Interviewer: The target is mercuric reductase from Actinomycetes: MSTTVKVNGMTCNHCVAHVTEELMELPGVDAVDVTLDPKGTSEVRVTTSAEVSDEALRGAVDEAGNYSVVEIVRS

The starting nanobody, numbered sequentially along its chain, is: EVQLVESGGGVVQPGGSLRLSCAASGFTFSWSDLYWYRQAAGIERELIARIDPGGDIDYVDSVKGRFTISRDNSENTMYLQMNSLRAEDTGLYYCAALVDPPSSGRFSWYWGQGTLVTVSS

The predicted pose of the binder on its target:
Amino acid sequence: MSTTVKVNGMTCNHCVAHVTEELMELPGVDAVDVTLDPKGTSEVRVTTSAEVSDEALRGAVDEAGNYSVVEIVRS
Amino acid sequence: EVQLVESGGGVVQPGGSLRLSCAASGFTFSWSDLYWYRQAAGIERELIARIDPGGDIDYVDSVKGRFTISRDNSENTMYLQMNSLRAEDTGLYYCAALVDPPSSGRFSWYWGQGTLVTVSS
């Protein structure tokens, strides 16, 4: 399963690392790929083996730092 | 292509020590955040240690004081020194890296294949 979390406020490699670390800690998350857009909306693609709720995804991003989840797109 | 190859796993008695290595290629090692994870049977993979490009280090509480992560950028190798090993440390140990080649802004998480650590008397 693949879910894209669109995030504003990610400006550097540390931002990517923190977001990725928190997402990889969620049950059912196998992989994370990030297309960083430091001046706009970054795309965080989450590959899962079990369902991960919108609330869990937002929670992980919130734990990583002061970022904004602007959209969650399921595929 | 990105490769991470773990080695150093084996069977050890409680209280023993092992040193794991993660040999890396296919990316700029010195610019990457690096991680050790472990997975016991039937349990989710858990982060145990991280080291960033500047050398800042974090451990989970269960391994603090017993495990030491380090990196050698000249050898493109990350290490995990594991001391005072316990039965609950048994599992498959993975290295991982967050990689942006060739500095494209497209970061991907790469895993090694894992090296097995068994702590058993």

Designer: Every structure and binding outcome here is a computed prediction, not a measurement.

Interviewer: The first step is D33->F + F107->Y. Binder D33 in CDR1 sits near the target's like-charged E21. F107 in CDR3 rests against target N13, V16 and L36 and pairs backbones with V34. Is the variant better, worse or the same?

Designer: Far better in predicted binding, so it becomes the reference, the design we build on. F33 packs against target N13, H14 and A17, while Y107 keeps the old contacts. Binder D52 gains a hydrogen bond to target H14, and binder R45 bonds to the target backbone at M24 and V29. Trading a repelled charge for a packing ring probably helps, though neither substitution is tested alone.

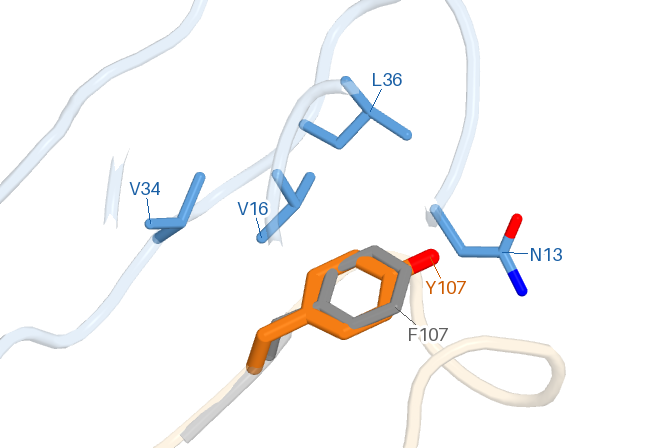
F107->Y is shown beside target N13, V16, V34 and L36, with the old side chain gray, the new one orange and the target blue. In every panel, a dashed line is a polar contact in that particular model; the text follows the consensus of the predictions, so the two can differ.

Interviewer: F33->H + D52->N changes that ring and the CDR2 residue bonded to target H14. What is the net effect?

Designer: A large predicted loss. H33 keeps only target A17, N52 has no stable contact, and binder R45 loses its bond to target M24. The likely cost is letting go of target N13 and H14.

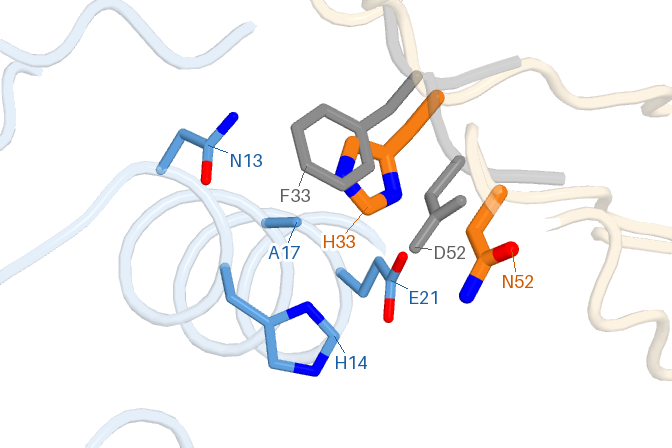
F33->H + D52->N is shown with target N13, H14, A17 and E21.

Interviewer: Is F33->I alone, facing target N13, H14 and A17, an improvement?

Designer: No, a large step backward in the model. I33 only grazes target A17, and binder D52 loses its bond to target H14. Hydrophobicity alone seems insufficient without phenylalanine's reach and broad face.

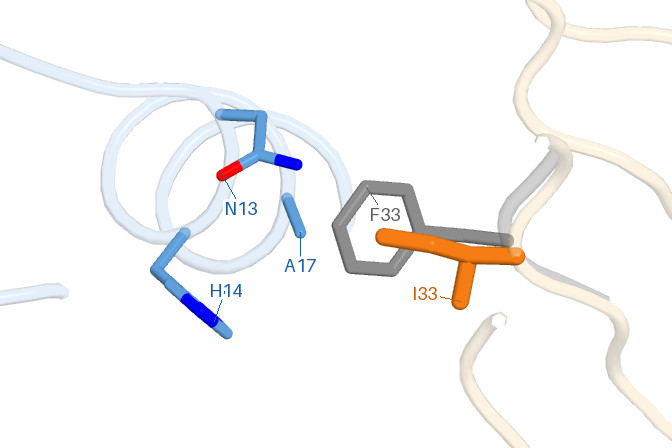
F33->I is shown with target N13, H14 and A17.

Interviewer: F33->S + Y35->R replaces the same ring and a CDR1 tyrosine that packs against and hydrogen-bonds to target E21. Better, worse or the same?

Designer: Predicted to be far worse. R35 forms a salt bridge with target E21, but S33 merely brushes target N13 and A17. Binder R45 loses both backbone bonds, and binder R50 stops packing against E21. The new charge pair apparently cannot cover these losses.

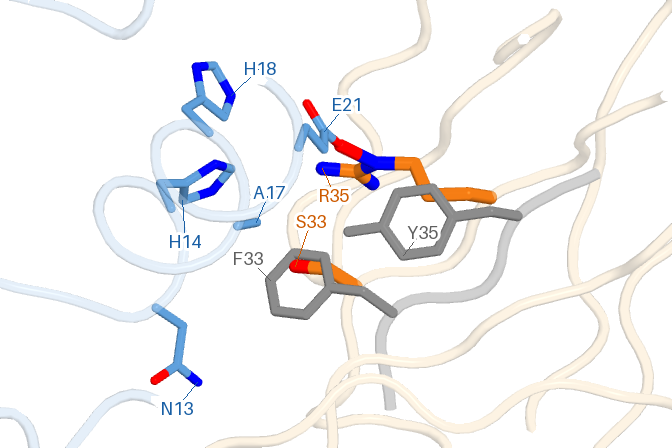
F33->S + Y35->R is shown with target N13, H14, A17, H18 and E21.

Interviewer: G54 in CDR2 has no stable target contact. What is the net effect of G54->E?

Designer: A gain in predicted binding, making this the reference. E54 hydrogen-bonds to target H14, while binder D52 switches from bonding with that histidine to packing against it. Glutamate plausibly offers the imidazole a well-placed acceptor.

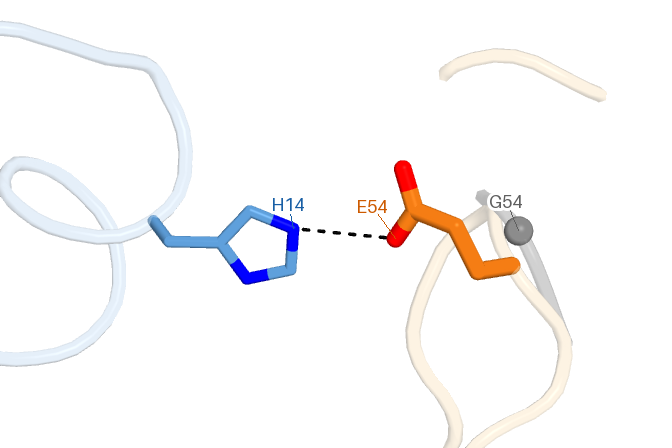
G54->E is shown with target H14.

Interviewer: W31->D + S32->N changes two CDR1 residues with no lasting hold on the target. Is it an improvement?

Designer: No, a predicted step backward. Neither new residue engages the target. Binder W109 gains contacts with target T20 and E21 but loses its backbone bond to V32, and binder W111 loses its bond to target D30. The effect looks indirect, perhaps through loop shape.

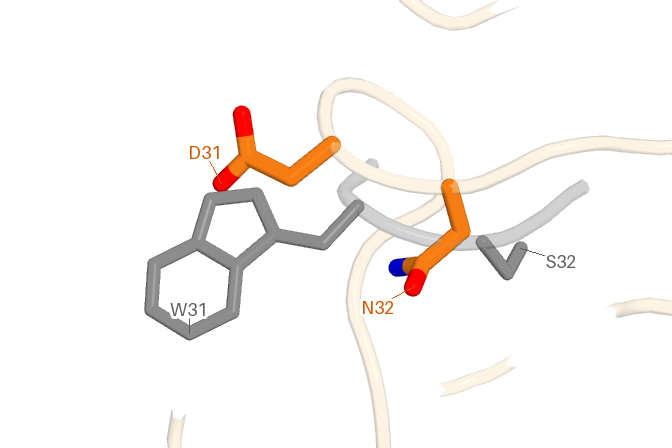
W31->D + S32->N is shown, with no target residue near enough to draw.

Interviewer: In CDR3, L98 touches target V16, A17 and T20, and Y107 covers target N13, V16 and L36. How does L98->I + Y107->A compare with the reference?

Designer: Far worse, by prediction. A107 keeps the backbone bond to target V34 but none of the ring's packing, and I98 touches only target A17 and T20. I suspect the missing ring, though this pair cannot separate the effects.

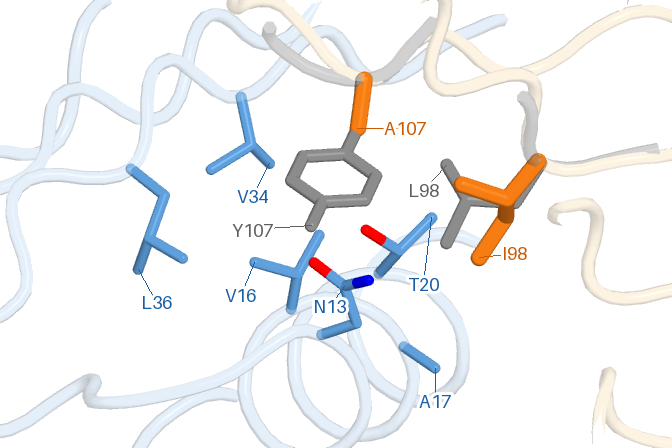
L98->I + Y107->A is shown with target N13, V16, A17, T20, V34 and L36.

Interviewer: E54->D shortens the side chain bonded to target H14. What does that do to binding?

Designer: It gives a predicted loss. D54 still hydrogen-bonds to H14, so the contacts don't explain it. Glutamate's extra carbon may allow a more relaxed geometry.

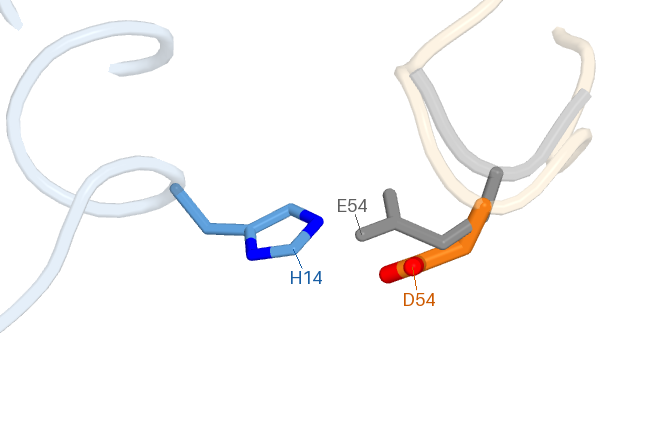
E54->D is shown with target H14.

Interviewer: F29->V + L98->I pairs a CDR1 position lacking stable target contact with the leucine against target V16, A17 and T20. Does it improve on the reference?

Designer: Yes, it is a predicted improvement, and both substitutions carry forward. Binder V29 stays off the target, I98 keeps target A17 and T20 but loses V16, and binder W109 picks up target A31. A subtle repositioning of the loops is possible, but the contacts offer no clear explanation.

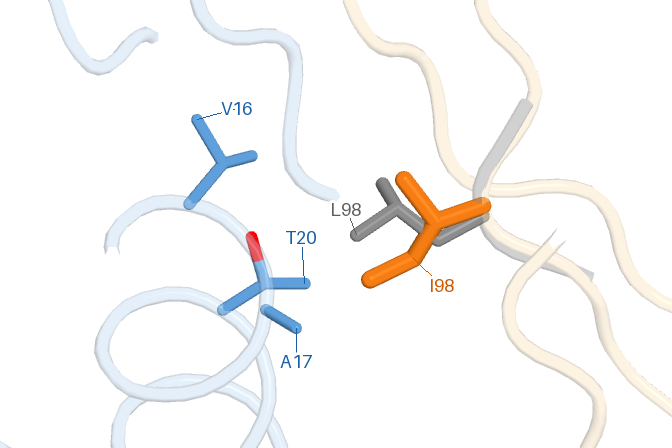
L98->I is shown with target V16, A17 and T20.

Interviewer: Next is S104->T + W109->L in CDR3. S104 has no regular target partner, while W109 lies against target T20, M24 and A31 and pairs backbones with V32. Better, worse or the same?

Designer: Far worse in the model. T104 finds no partner either. L109 keeps target T20 and M24 but loses A31 and the V32 bond, and binder W111 loses its bond to target D30. Tryptophan's bulk may hold this stretch against the target's strand.

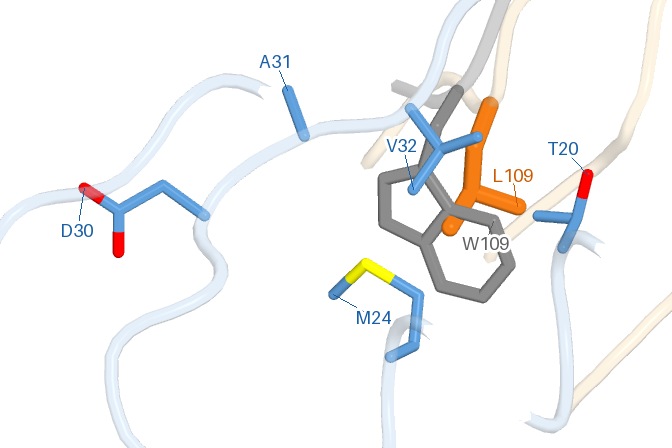
W109->L is shown with target T20, M24, D30, A31 and V32.

Interviewer: Y35->K + Y107->I replaces one tyrosine on target E21 and another on target N13, V16 and L36. What is the net effect?

Designer: A large predicted loss. The binder cannot be placed reliably, so there are no new contacts to interpret. Removing both rings may leave too little to seat it.

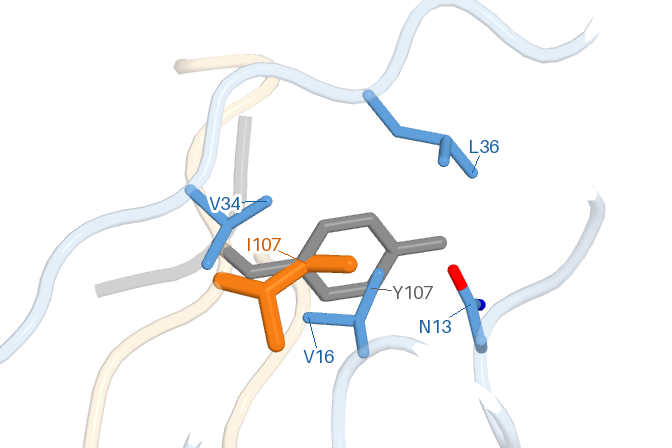
Y107->I is shown with target N13, V16, V34 and L36.

Interviewer: R106 in CDR3 forms a salt bridge with target D33 but sits near the target's positive R45. Is R106->I + W109->L, again removing the ring on target T20, M24 and A31, an improvement?

Designer: No, predicted binding is roughly equal, so the reference stays. I106 packs against target D33, and binder D100 gains a hydrogen bond to target N13. The losses around L109 recur, and binder G105 loses its backbone bond to target L36. Neutral packing at 106 may offset the smaller side chain at 109.

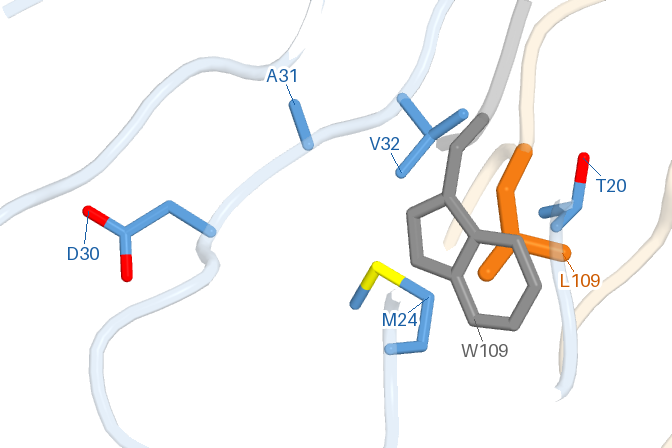
W109->L is shown with target T20, M24, D30, A31 and V32.

Interviewer: I98->L restores leucine where isoleucine touches target A17 and T20. Better, worse or the same?

Designer: About the same by prediction, so I98 stays. L98 regains target V16, while binder W109 loses target A31. Either isomer seems to fit, suggesting that the earlier gain owes more to F29->V.

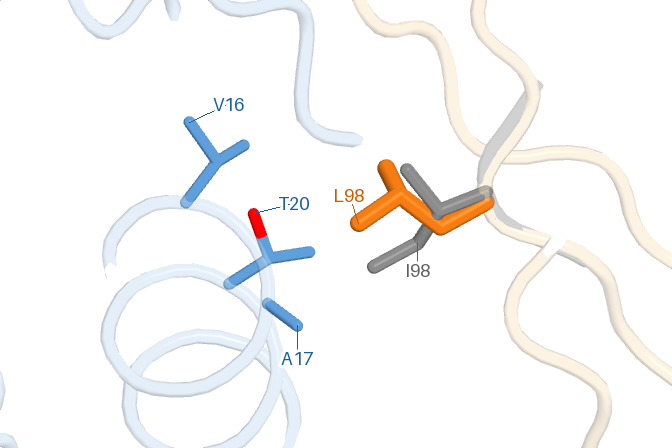
I98->L is shown with target V16, A17 and T20.

Interviewer: S103 in CDR3 makes no persistent target contact. What is the net effect of S103->R?

Designer: Essentially none is predicted, and it isn't kept. R103 also stays unengaged. Binder R106 no longer sits near target R45, so easing that repulsion seems insufficient here.

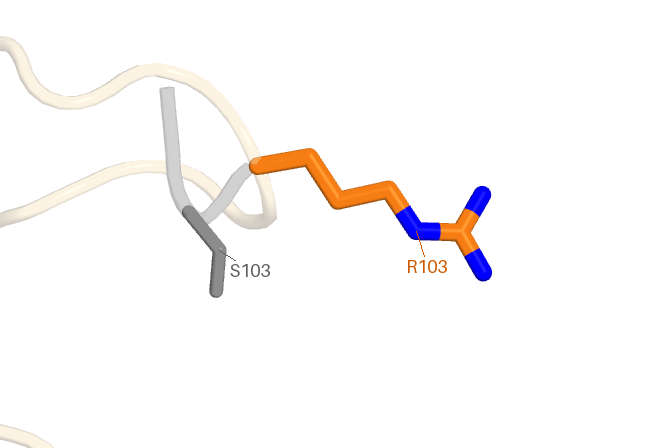
S103->R is shown, with no target residue near enough to draw.

Interviewer: Y35->K + E54->Y changes the residues hydrogen-bonded to target E21 and H14, respectively. Is that an improvement?

Designer: No, a large predicted setback, with the binder in a different pose. K35 forms salt bridges with target E21 and E25, and Y54 leans on target H14 without the hydrogen bond. The new charge pairs probably cannot replace the original fit, though either substitution could be responsible.

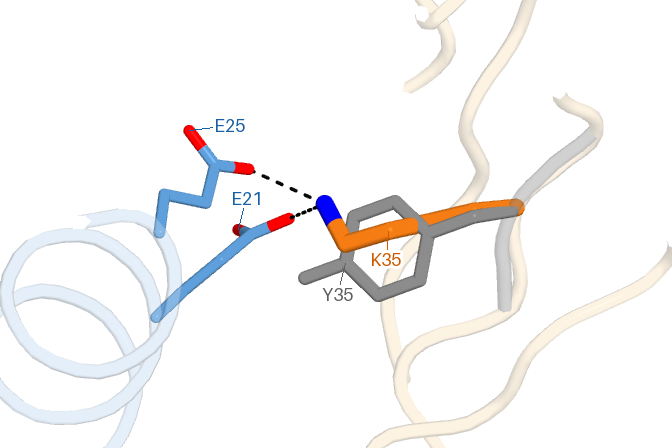
Y35->K is shown with target E21 and E25, the old binder laid onto the new pose.

Interviewer: R106->H + Y107->R alters the salt bridge to target D33 and the ring on target N13, V16 and L36. How does it compare?

Designer: It is predicted to be far worse. H106 hydrogen-bonds to target D33 and R45. R107 bonds to target N13 and retains V16, L36 and the V34 backbone bond, while binder W109 loses target A31. Those contacts hardly explain so large a drop. A flexible, charged arginine may suit the nonpolar patch less than a ring does.

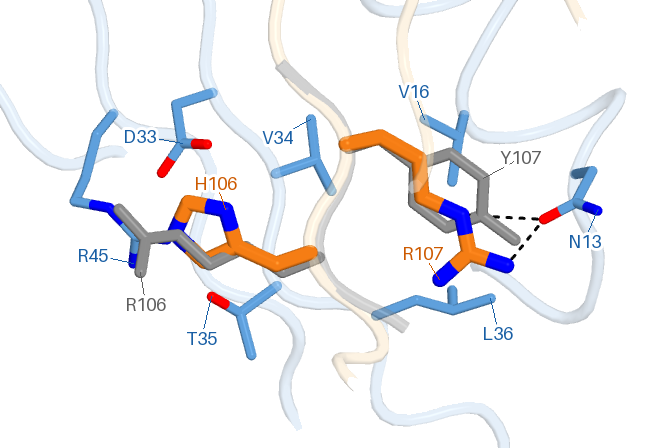
R106->H + Y107->R is shown with target N13, V16, D33, V34, T35, L36 and R45.

Interviewer: What is the net effect of W109->L alone, replacing the tryptophan on target T20, M24 and A31?

Designer: A loss in predicted binding. The contacts with target A31, V32 and D30 disappear again. Binder R45 also loses target M24, and binder D52 loses target H14. This isolates the tryptophan's value, and suggests that in the earlier pairs R106->I compensates while S104->T adds harm.

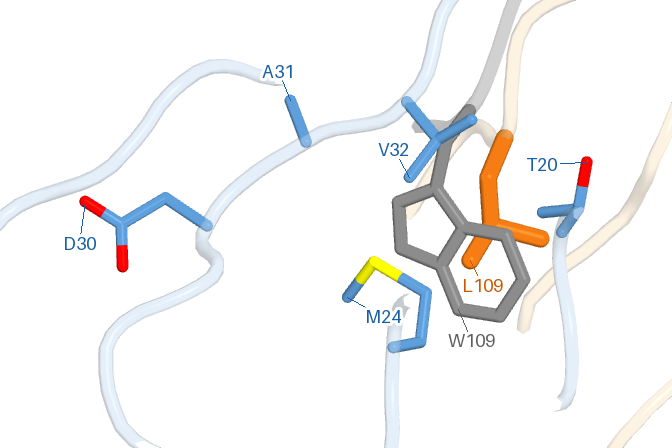
W109->L is shown with target T20, M24, D30, A31 and V32.

Interviewer: Which design is best overall?

Designer: The one carrying F29->V + D33->F + G54->E + L98->I + F107->Y. It has a confidently modelled interface and is predicted to bind far better than the start: EVQLVESGGGVVQPGGSLRLSCAASGFTVSWSFLYWYRQAAGIERELIARIDPEGDIDYVDSVKGRFTISRDNSENTMYLQMNSLRAEDTGLYYCAAIVDPPSSGRYSWYWGQGTLVTVSS

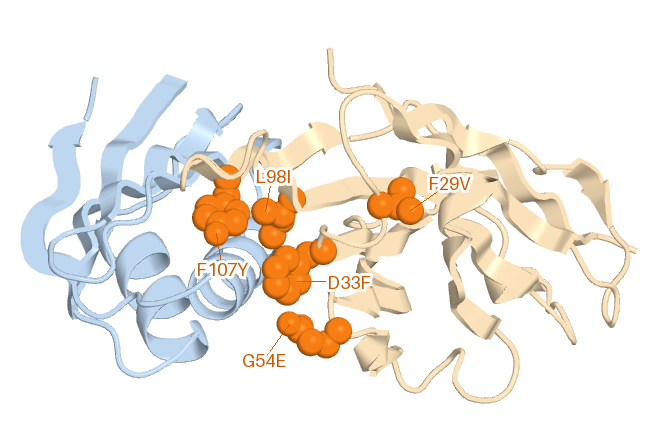
The whole final complex is shown with the target pale blue, the binder pale orange and the side chains that differ from the start as orange spheres.

Interviewer: What does this target want from a binder?

Designer: Along the target's helix, the predictions favor phenylalanine at binder position 33 against target N13, H14 and A17, glutamate at 54 reaching target H14, and leucine or isoleucine at 98 over target A17 and T20. Binder Y35 and R50 hold target E21. Away from the contacts, valine at binder 29 appears helpful.

Along the target's strand, they favor CDR3 pairing its backbone with target V32, V34 and L36, supported by an aromatic ring at 107 on target V16 and L36 and tryptophan at 109 on target T20, M24 and A31. Binder position 106 may accept a hydrophobic residue.

They argue against smaller or more polar residues at binder 33, shortening E54, and shrinking W109. Variants that lose the ring at 107, put a positive charge at 35 or replace W31 and S32 also fare worse, though that evidence comes from paired substitutions. Overall, the predictions favor keeping aromatic packing and backbone pairing over trading them for extra salt bridges.